Substitutions in a minibinder against glutamyl-tRNA amidotransferase

Target, glutamyl-tRNA amidotransferase from the Patescibacteria group (possibly a single domain): MSLFETIKSDAIKALKERDKFKYESLKFLIAALQNKEIEKQAKAGLSAVLTEEEIVQAILSEMKKRKESIDGYEKAQRQDSADQEKKELEIISQYAPKQLTESEIETELKTLIALLGSVETNVLMKKCAEAFRGRADMGVVSKMVRELSK

Starting binder, 67 residues: QRRRNRRLSRRERIIELLFRLFYAQIASYFNDYRDVYADDDDDDLPDFRRFLRRMFRNFVDAVRRLL

Folding the sequences together gives this model.
């Protein structure tokens, strides 16, 4: 069963369990995935479907939106709304790889550099892409590589 | 210069697909409740306002990315 089909199945299970908040949170995610598929079809033809990697990237994008909403609500002192967004974030994060914090990225990056020794930047970035796949923002990783290679 | 069948642009066609999808997403929400709770006498209505606001915002954002 694909990740997308798993999310759809879990939404119905949540509704049967009377967990209406979880049901709605998953329906929002499903809708975002469906919209991304239409957007892909605009570029790649009407037969295009999302790959599993594209589904993961769309989930990560939705998680980022929830984090931005949390920050906005907290700055506006609307903690109840922020707490609802946090609960939604927790639910949808189950479908994506855990995301490393900047501190965790730095720690793993330093370990990787120590293991690889003296290598060209292109080789290091290839190894970073493999090591951090789906767990970290590669823009952050690239920036840290430049800072640590000074 | 042909006086041929008028055709929707690719952008207009994709916006139409998003609009149809938006309606289907709303219908799916109500259909799920009907299908899951068909045997209940209960009028346990969902908080439709949160759902609709979020779905509409998502639809508008998708259309804006095409414009």

The site is mostly helical. At one end are target I12, L15 and Y23, bordered by the basic K16, R18, K20 and K27. Target F28 and A31 lie in the middle, near the acidic E24 and E88, and target Q34, N35, I38, E39 and A42 form the far end. The binder meets this surface with two helices and an aspartate-rich loop between them. From here on, residues belong to the binder unless marked as the target's.

All structures and effects on binding are computed predictions, not measurements. The starting binder serves as the current lead until a variant improves on it.

Round 1, L21V/Y37K/R54Q/R65K, is predicted to be neutral and is not kept. In helix 1, V21 touches target I38 instead of Q34 and N35, and K37 gives up the tyrosine's hold on target L15 and R18. In helix 2, Q54 stays against target F28 but loses both the salt bridge to target E88 and the like-charge encounter with target R66, which may offset each other. K65 preserves the salt bridge to target E39.

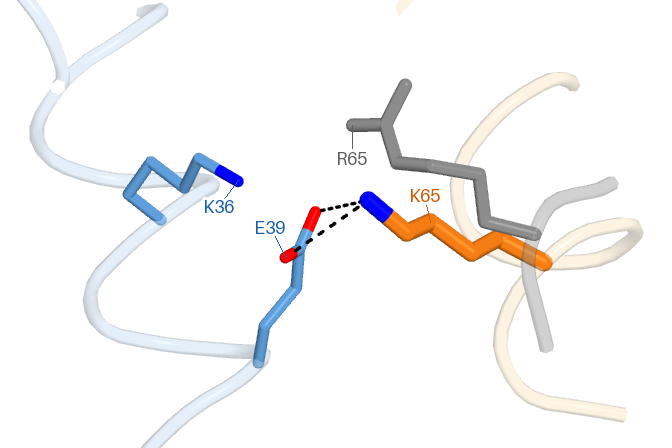
R65K beside target K36 and E39, with the old side chain gray, the new one orange and target residues blue. Only one of the repeated predictions is pictured each time, with dashes for its possible hydrogen bonds; the text goes by what most predictions agree on, which may be fewer bonds.

Round 2 makes S28F/R50F/R57A/N58D, and predicted affinity falls sharply. The variant cannot be placed reliably on the target, so its contacts are unknown. S28 had hydrogen bonded to target K27, and R50 had paired with target E24 and E88. Phenylalanine can do neither, and its bulk may crowd position 28, but no single substitution can be blamed.

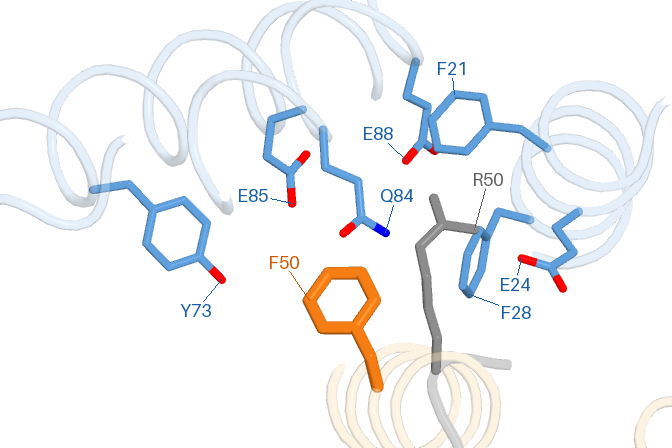
R50F with target F21, E24, F28 and E88 among the surrounding residues.

In round 3, D32T/R54N/R57Q/A62M is predicted to weaken binding greatly. D32, in helix 1, had touched target I12, hydrogen bonded to target Y23 and formed a salt bridge with target K27. The uncharged T32 merely rests against that tyrosine. N54 loses the bridge to target E88, Q57 stays off the target, and M62 reaches target N35. Since position 54 gave up its bridge without net harm in round 1, the missing carboxylate at 32 is the likelier cause.

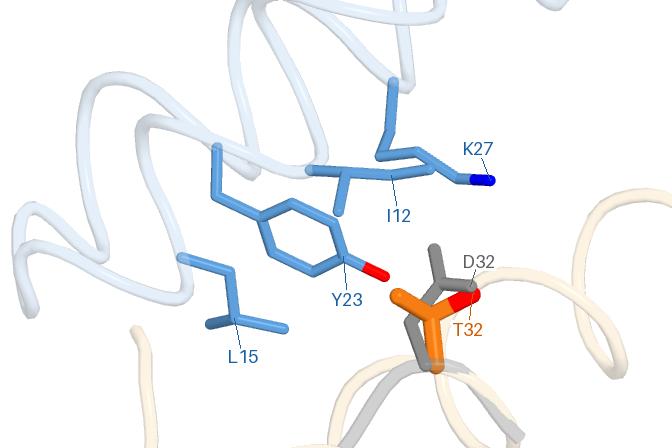
D32T near target I12, L15, Y23 and K27.

Round 4, Y37M/D40Y/F51I/R65H, leaves predicted affinity about level, and the current lead stays. M37 still touches target L15 but drops the hydrogen bond to its backbone. Y40, in the loop, supplies that bond instead and trades a salt bridge with target R18 for a hydrogen bond, so the two may compensate. I51 maintains contact with target F28, and H65 meets target E39 without a salt bridge.

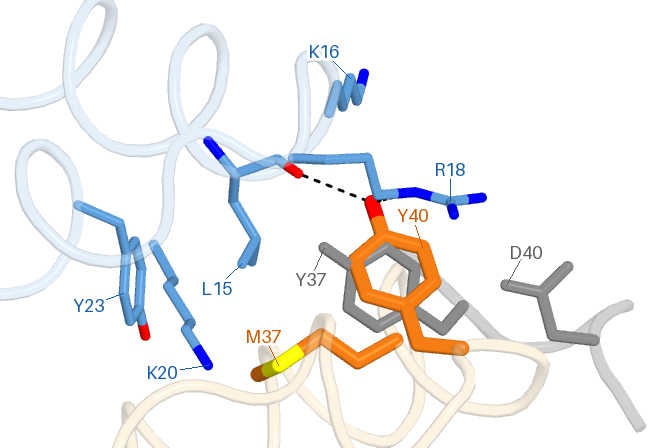
Y37M and D40Y around target L15, K16, R18 and K20.

Round 5 tries D44P/P46A/D47F/R50K, which is predicted to be deleterious. P44 abandons the aspartate's salt bridges to target R18 and K20, while A46, like the proline before it, has no lasting contact. F47 lies against target E24, and K50 keeps the bridge to target E88 but not to E24. Removing acids near a basic patch could account for the decline, as could reshaping the loop by moving its proline.

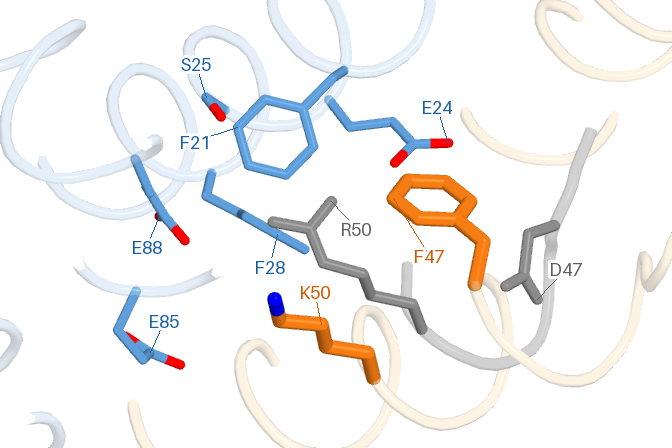
R50K and D47F near target F21, E24, F28 and E88.

For round 6, D32E/D40E/R50M/F59Y, no real change in binding is predicted, and nothing carries forward. E32 reproduces the aspartate's contacts with target I12, Y23 and K27, and E40 still pairs with target R18. Both sites apparently accept a longer acid. Y59 only grazes target N35, as F59 did. M50 leaves the target altogether, suggesting that the salt bridges of R50 are dispensable.

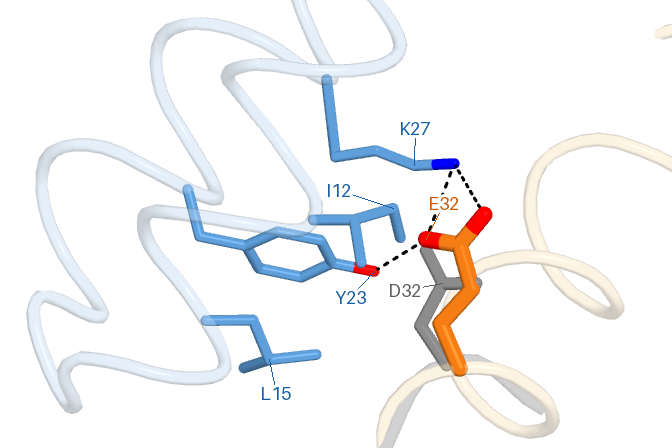
D32E alongside target I12, L15, Y23 and K27.

Round 7, L21Q/Q25K/Y33N/R50M, is predicted to be strongly deleterious. No dependable arrangement of the complex emerges. In the current lead, L21 lies against target Q34 and N35, Q25 hydrogen bonds to both, and Y33 covers target L15, K20 and Y23. The variant strips nonpolar surface from helix 1 and replaces an amide, which can donate and accept hydrogen bonds, with a charged donor. R50M was tolerated in round 6, so suspicion falls on helix 1.

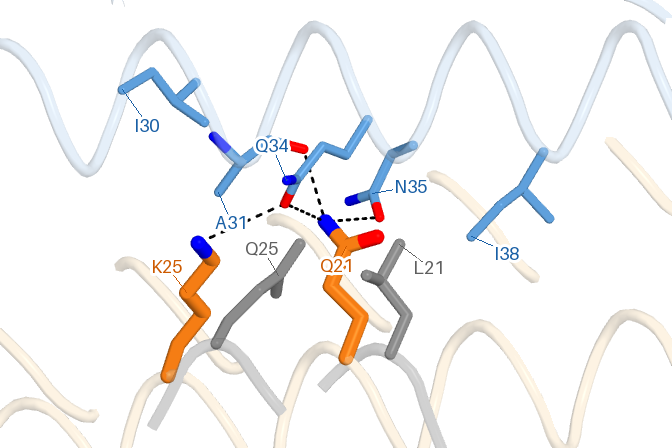
L21Q and Q25K facing target A31, Q34, N35 and I38.

With R10S/R50K in round 8, predicted affinity holds steady, and the current lead is unchanged. S10, early in helix 1, loses the arginine's hydrogen bond to the backbone of target A42. K50 only brushes target Q84 and forms no salt bridge. Neither arginine seems essential, perhaps because exposed polar contacts compete with water.

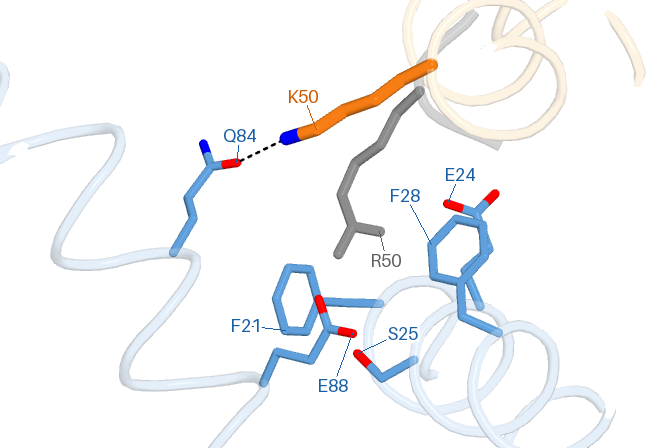
R50K near target E24, F28, Q84 and E88.

Round 9, S28D/R65L, is predicted to have little effect and is set aside. D28 loses the serine's hydrogen bond to target K27 and, despite its charge, forms no salt bridge in its place. L65 gives up the bridge to target E39 but also removes a positive charge from near target K36 and K65, possibly an even trade.

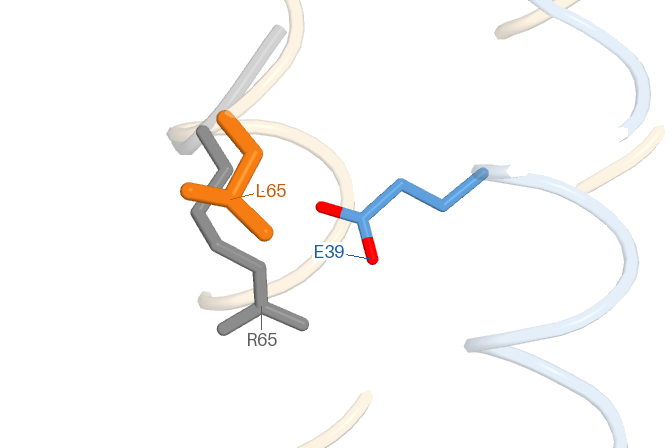
R65L next to target E39.

Round 10, R10A/I14A, is predicted to strengthen binding and becomes the current lead. A10 loses the hydrogen bond to target A42, while A14 still touches that residue. Elsewhere, R65 and L66 settle against target E39. Small, helix-favoring alanines may let this end of the binder sit more comfortably. Losing the hydrogen bond brought no gain in round 8, so that alone is an unlikely explanation.

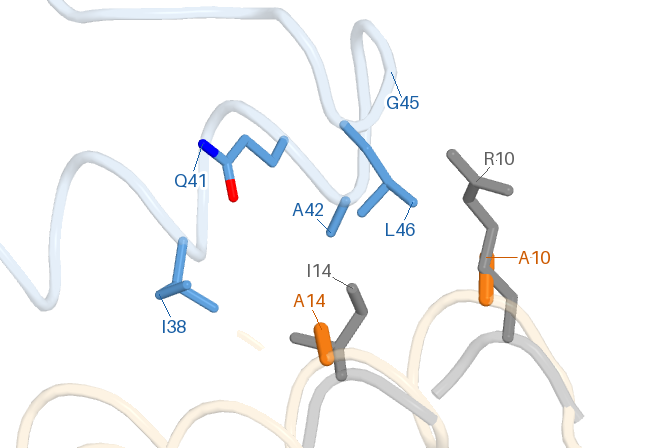
I14A and R10A near target I38, Q41, A42 and L46.

In round 11, P46R/A62L is predicted to weaken binding. R46 finds no stable partner, while L62, in helix 2, extends the alanine's contact with target N35 to E39. L18 loses target N35 and I38, and Y33 loses target K20, although D47 gains a bridge to that lysine. Removing the proline may unsettle the loop, as suspected in round 5, but this pair cannot separate the two effects.

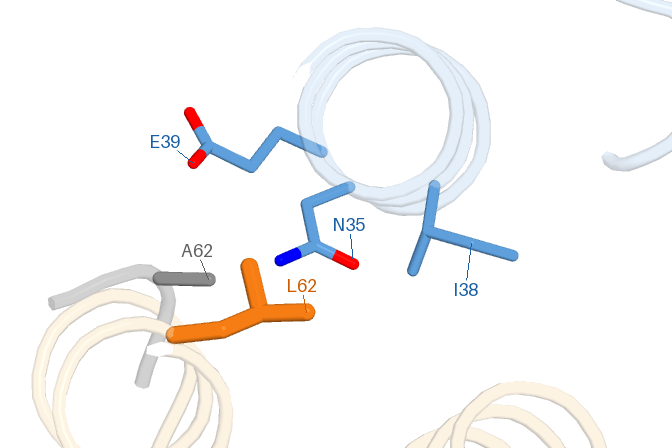
A62L beside target N35, I38 and E39.

Round 12 introduces Y29F/Y33I/M55T/A62L, and predicted affinity rises, making this the current lead. F29 keeps target Y23 but lets go of target E24. The smaller I33 and T55 only skim target L15 and F28, respectively, and L62 again spans target N35 and E39. In the loop, P46 now touches target L15 and D42 pairs with target R18. Trimming position 33 may make room for the loop, though the gain belongs to the whole set. A62L is evidently not harmful in every background.

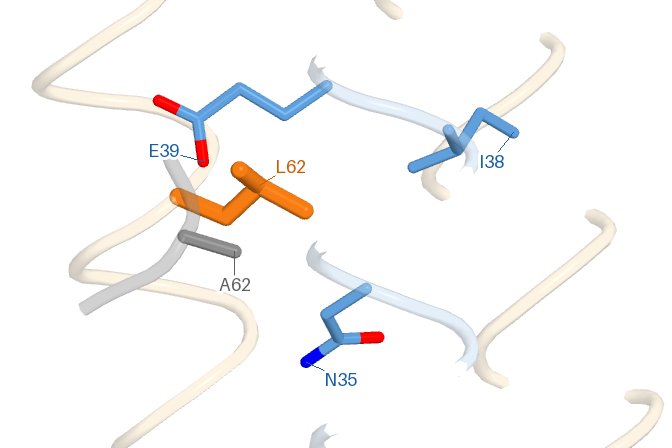
A62L with target N35, I38 and E39.

Round 13, L21W/D32T/R54F/L66Q, brings a steep fall in predicted affinity. The binder's position is too uncertain to read contacts from. The set removes the acid facing target K27, the bridge to target E88 and the leucine against target A42, and puts a large indole where L21 fitted against target Q34, N35 and I38. D32T again accompanies a large loss, though never on its own.

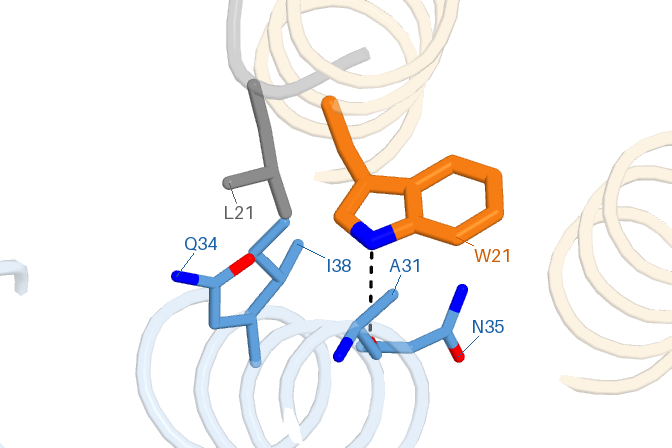
L21W facing target A31, Q34, N35 and I38.

L21F/I33L/D42Y/R54D, in round 14, is predicted to weaken binding severely. F21 retains the leucine's partners and L33 rests on target L15, so their contacts do not explain the drop. Y42 forfeits the salt bridge to target R18, and D54 stays on target F28 but loses target E88. Y37 also loses its hydrogen bond and F51 slips off target F28. Reversing the charge at 54, near an acidic patch, plausibly contributes.

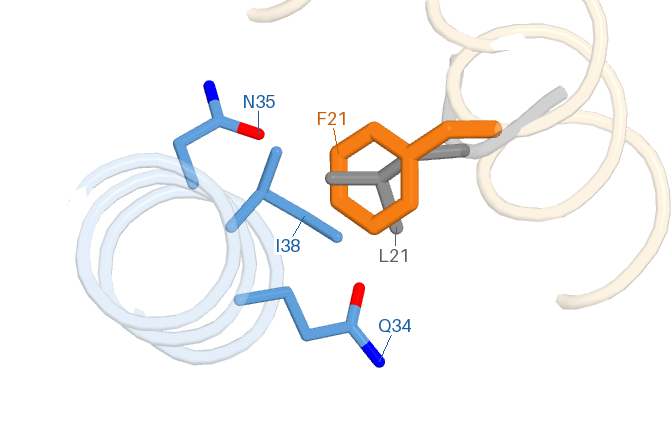
L21F against target Q34, N35 and I38.

Round 15, T55H/N58L, is predicted to be neutral and is not adopted. In helix 2, H55 makes fuller contact with target F28, and L58 spreads from that ring to target A31 and A32. Meanwhile Q25 and Y37 lose their hydrogen bonds to the target backbone. The added packing may come at the expense of helix 1.

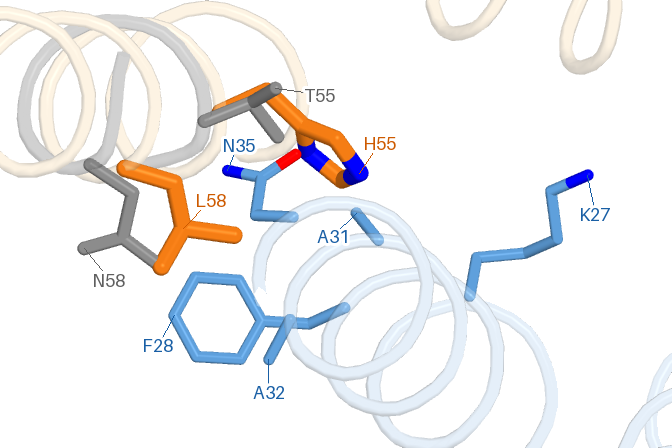
N58L and T55H around target F28, A31 and A32.

In round 16, I33Q/F51Y barely moves predicted affinity, so the current lead stands. Q33 lies against target L15, and Y51 covers target K27 and F28 just as phenylalanine did. In this background, position 33 appears to accept a polar side chain and position 51 an added hydroxyl.

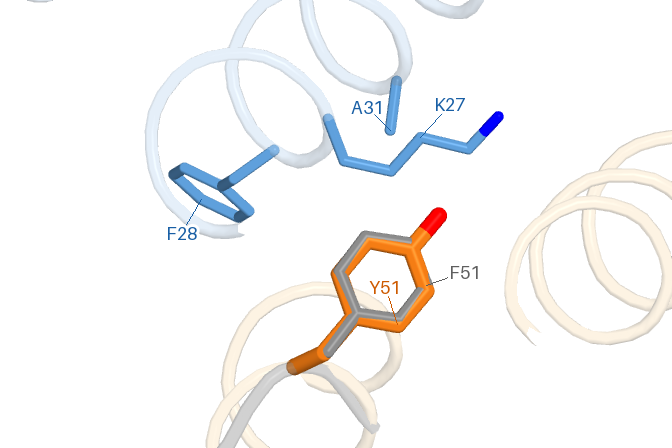
F51Y beside target K27, F28 and A31.

Round 17, V36D/D40Y/F51L/R54E, is predicted to be highly deleterious. The binder shifts, and D36 leaves the valine's place on target L15 and K16 to take up the contacts with target I12, Y23 and K27 that D32 makes in the current lead. Y40 touches target R18 without a salt bridge, and L51 stays on target F28. E54 pairs with target R66 but sits near the like charges of target E85 and E88. Q25 loses its bond to the backbone of target A31. An extra acid one turn from D32 may pull helix 1 out of register.

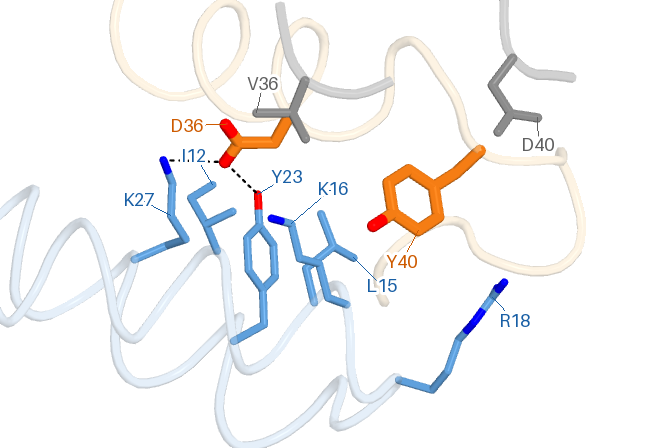
V36D and D40Y near target L15, R18, Y23 and K27, with the old binder laid onto the new pose.

The best design is that of round 12, carrying R10A/I14A/Y29F/Y33I/M55T/A62L. Its interface is modelled with confidence, and it is predicted to bind more strongly than the starting binder.

Final binder: QRRRNRRLSARERAIELLFRLFYAQIASFFNDIRDVYADDDDDDLPDFRRFLRRTFRNFVDLVRRLL

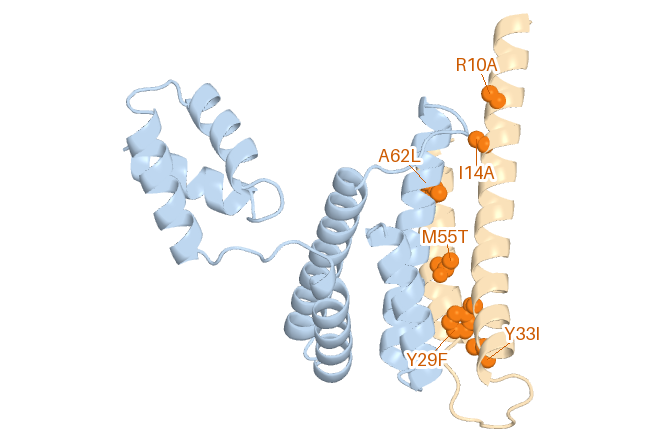
The final complex, with the target pale blue, the binder pale orange and side chains that differ from the start as orange spheres.

The predictions favor a binder anchored through helix 1, though every comparison involves several substitutions at once. Position 32 calls for aspartate or glutamate to engage target Y23 and K27. Glutamine at 25 hydrogen bonds to target A31, Q34 and N35. Modest aliphatic side chains suit 21, against target I38, and 36, against target L15. In the loop, the favored design keeps P46 and presents acids at 40, 42 and 44 to target R18 and K20. Helix 2 covers target F28 with a hydrophobic or aromatic residue at 51, helped by R54.

The predicted gains come with alanines at 10 and 14, and with smaller residues at 33 and 55 alongside F29 and L62. Positions 37, 50 and 65 tolerate variety, and extra contacts do not guarantee higher predicted affinity. The changes to avoid, each seen only within unfavorable sets, are removing the acid at 32, placing an aromatic or polar residue at 21, lysine at 25 or a bulky ring at 28, adding an acid at 36 or 54, and replacing the loop proline.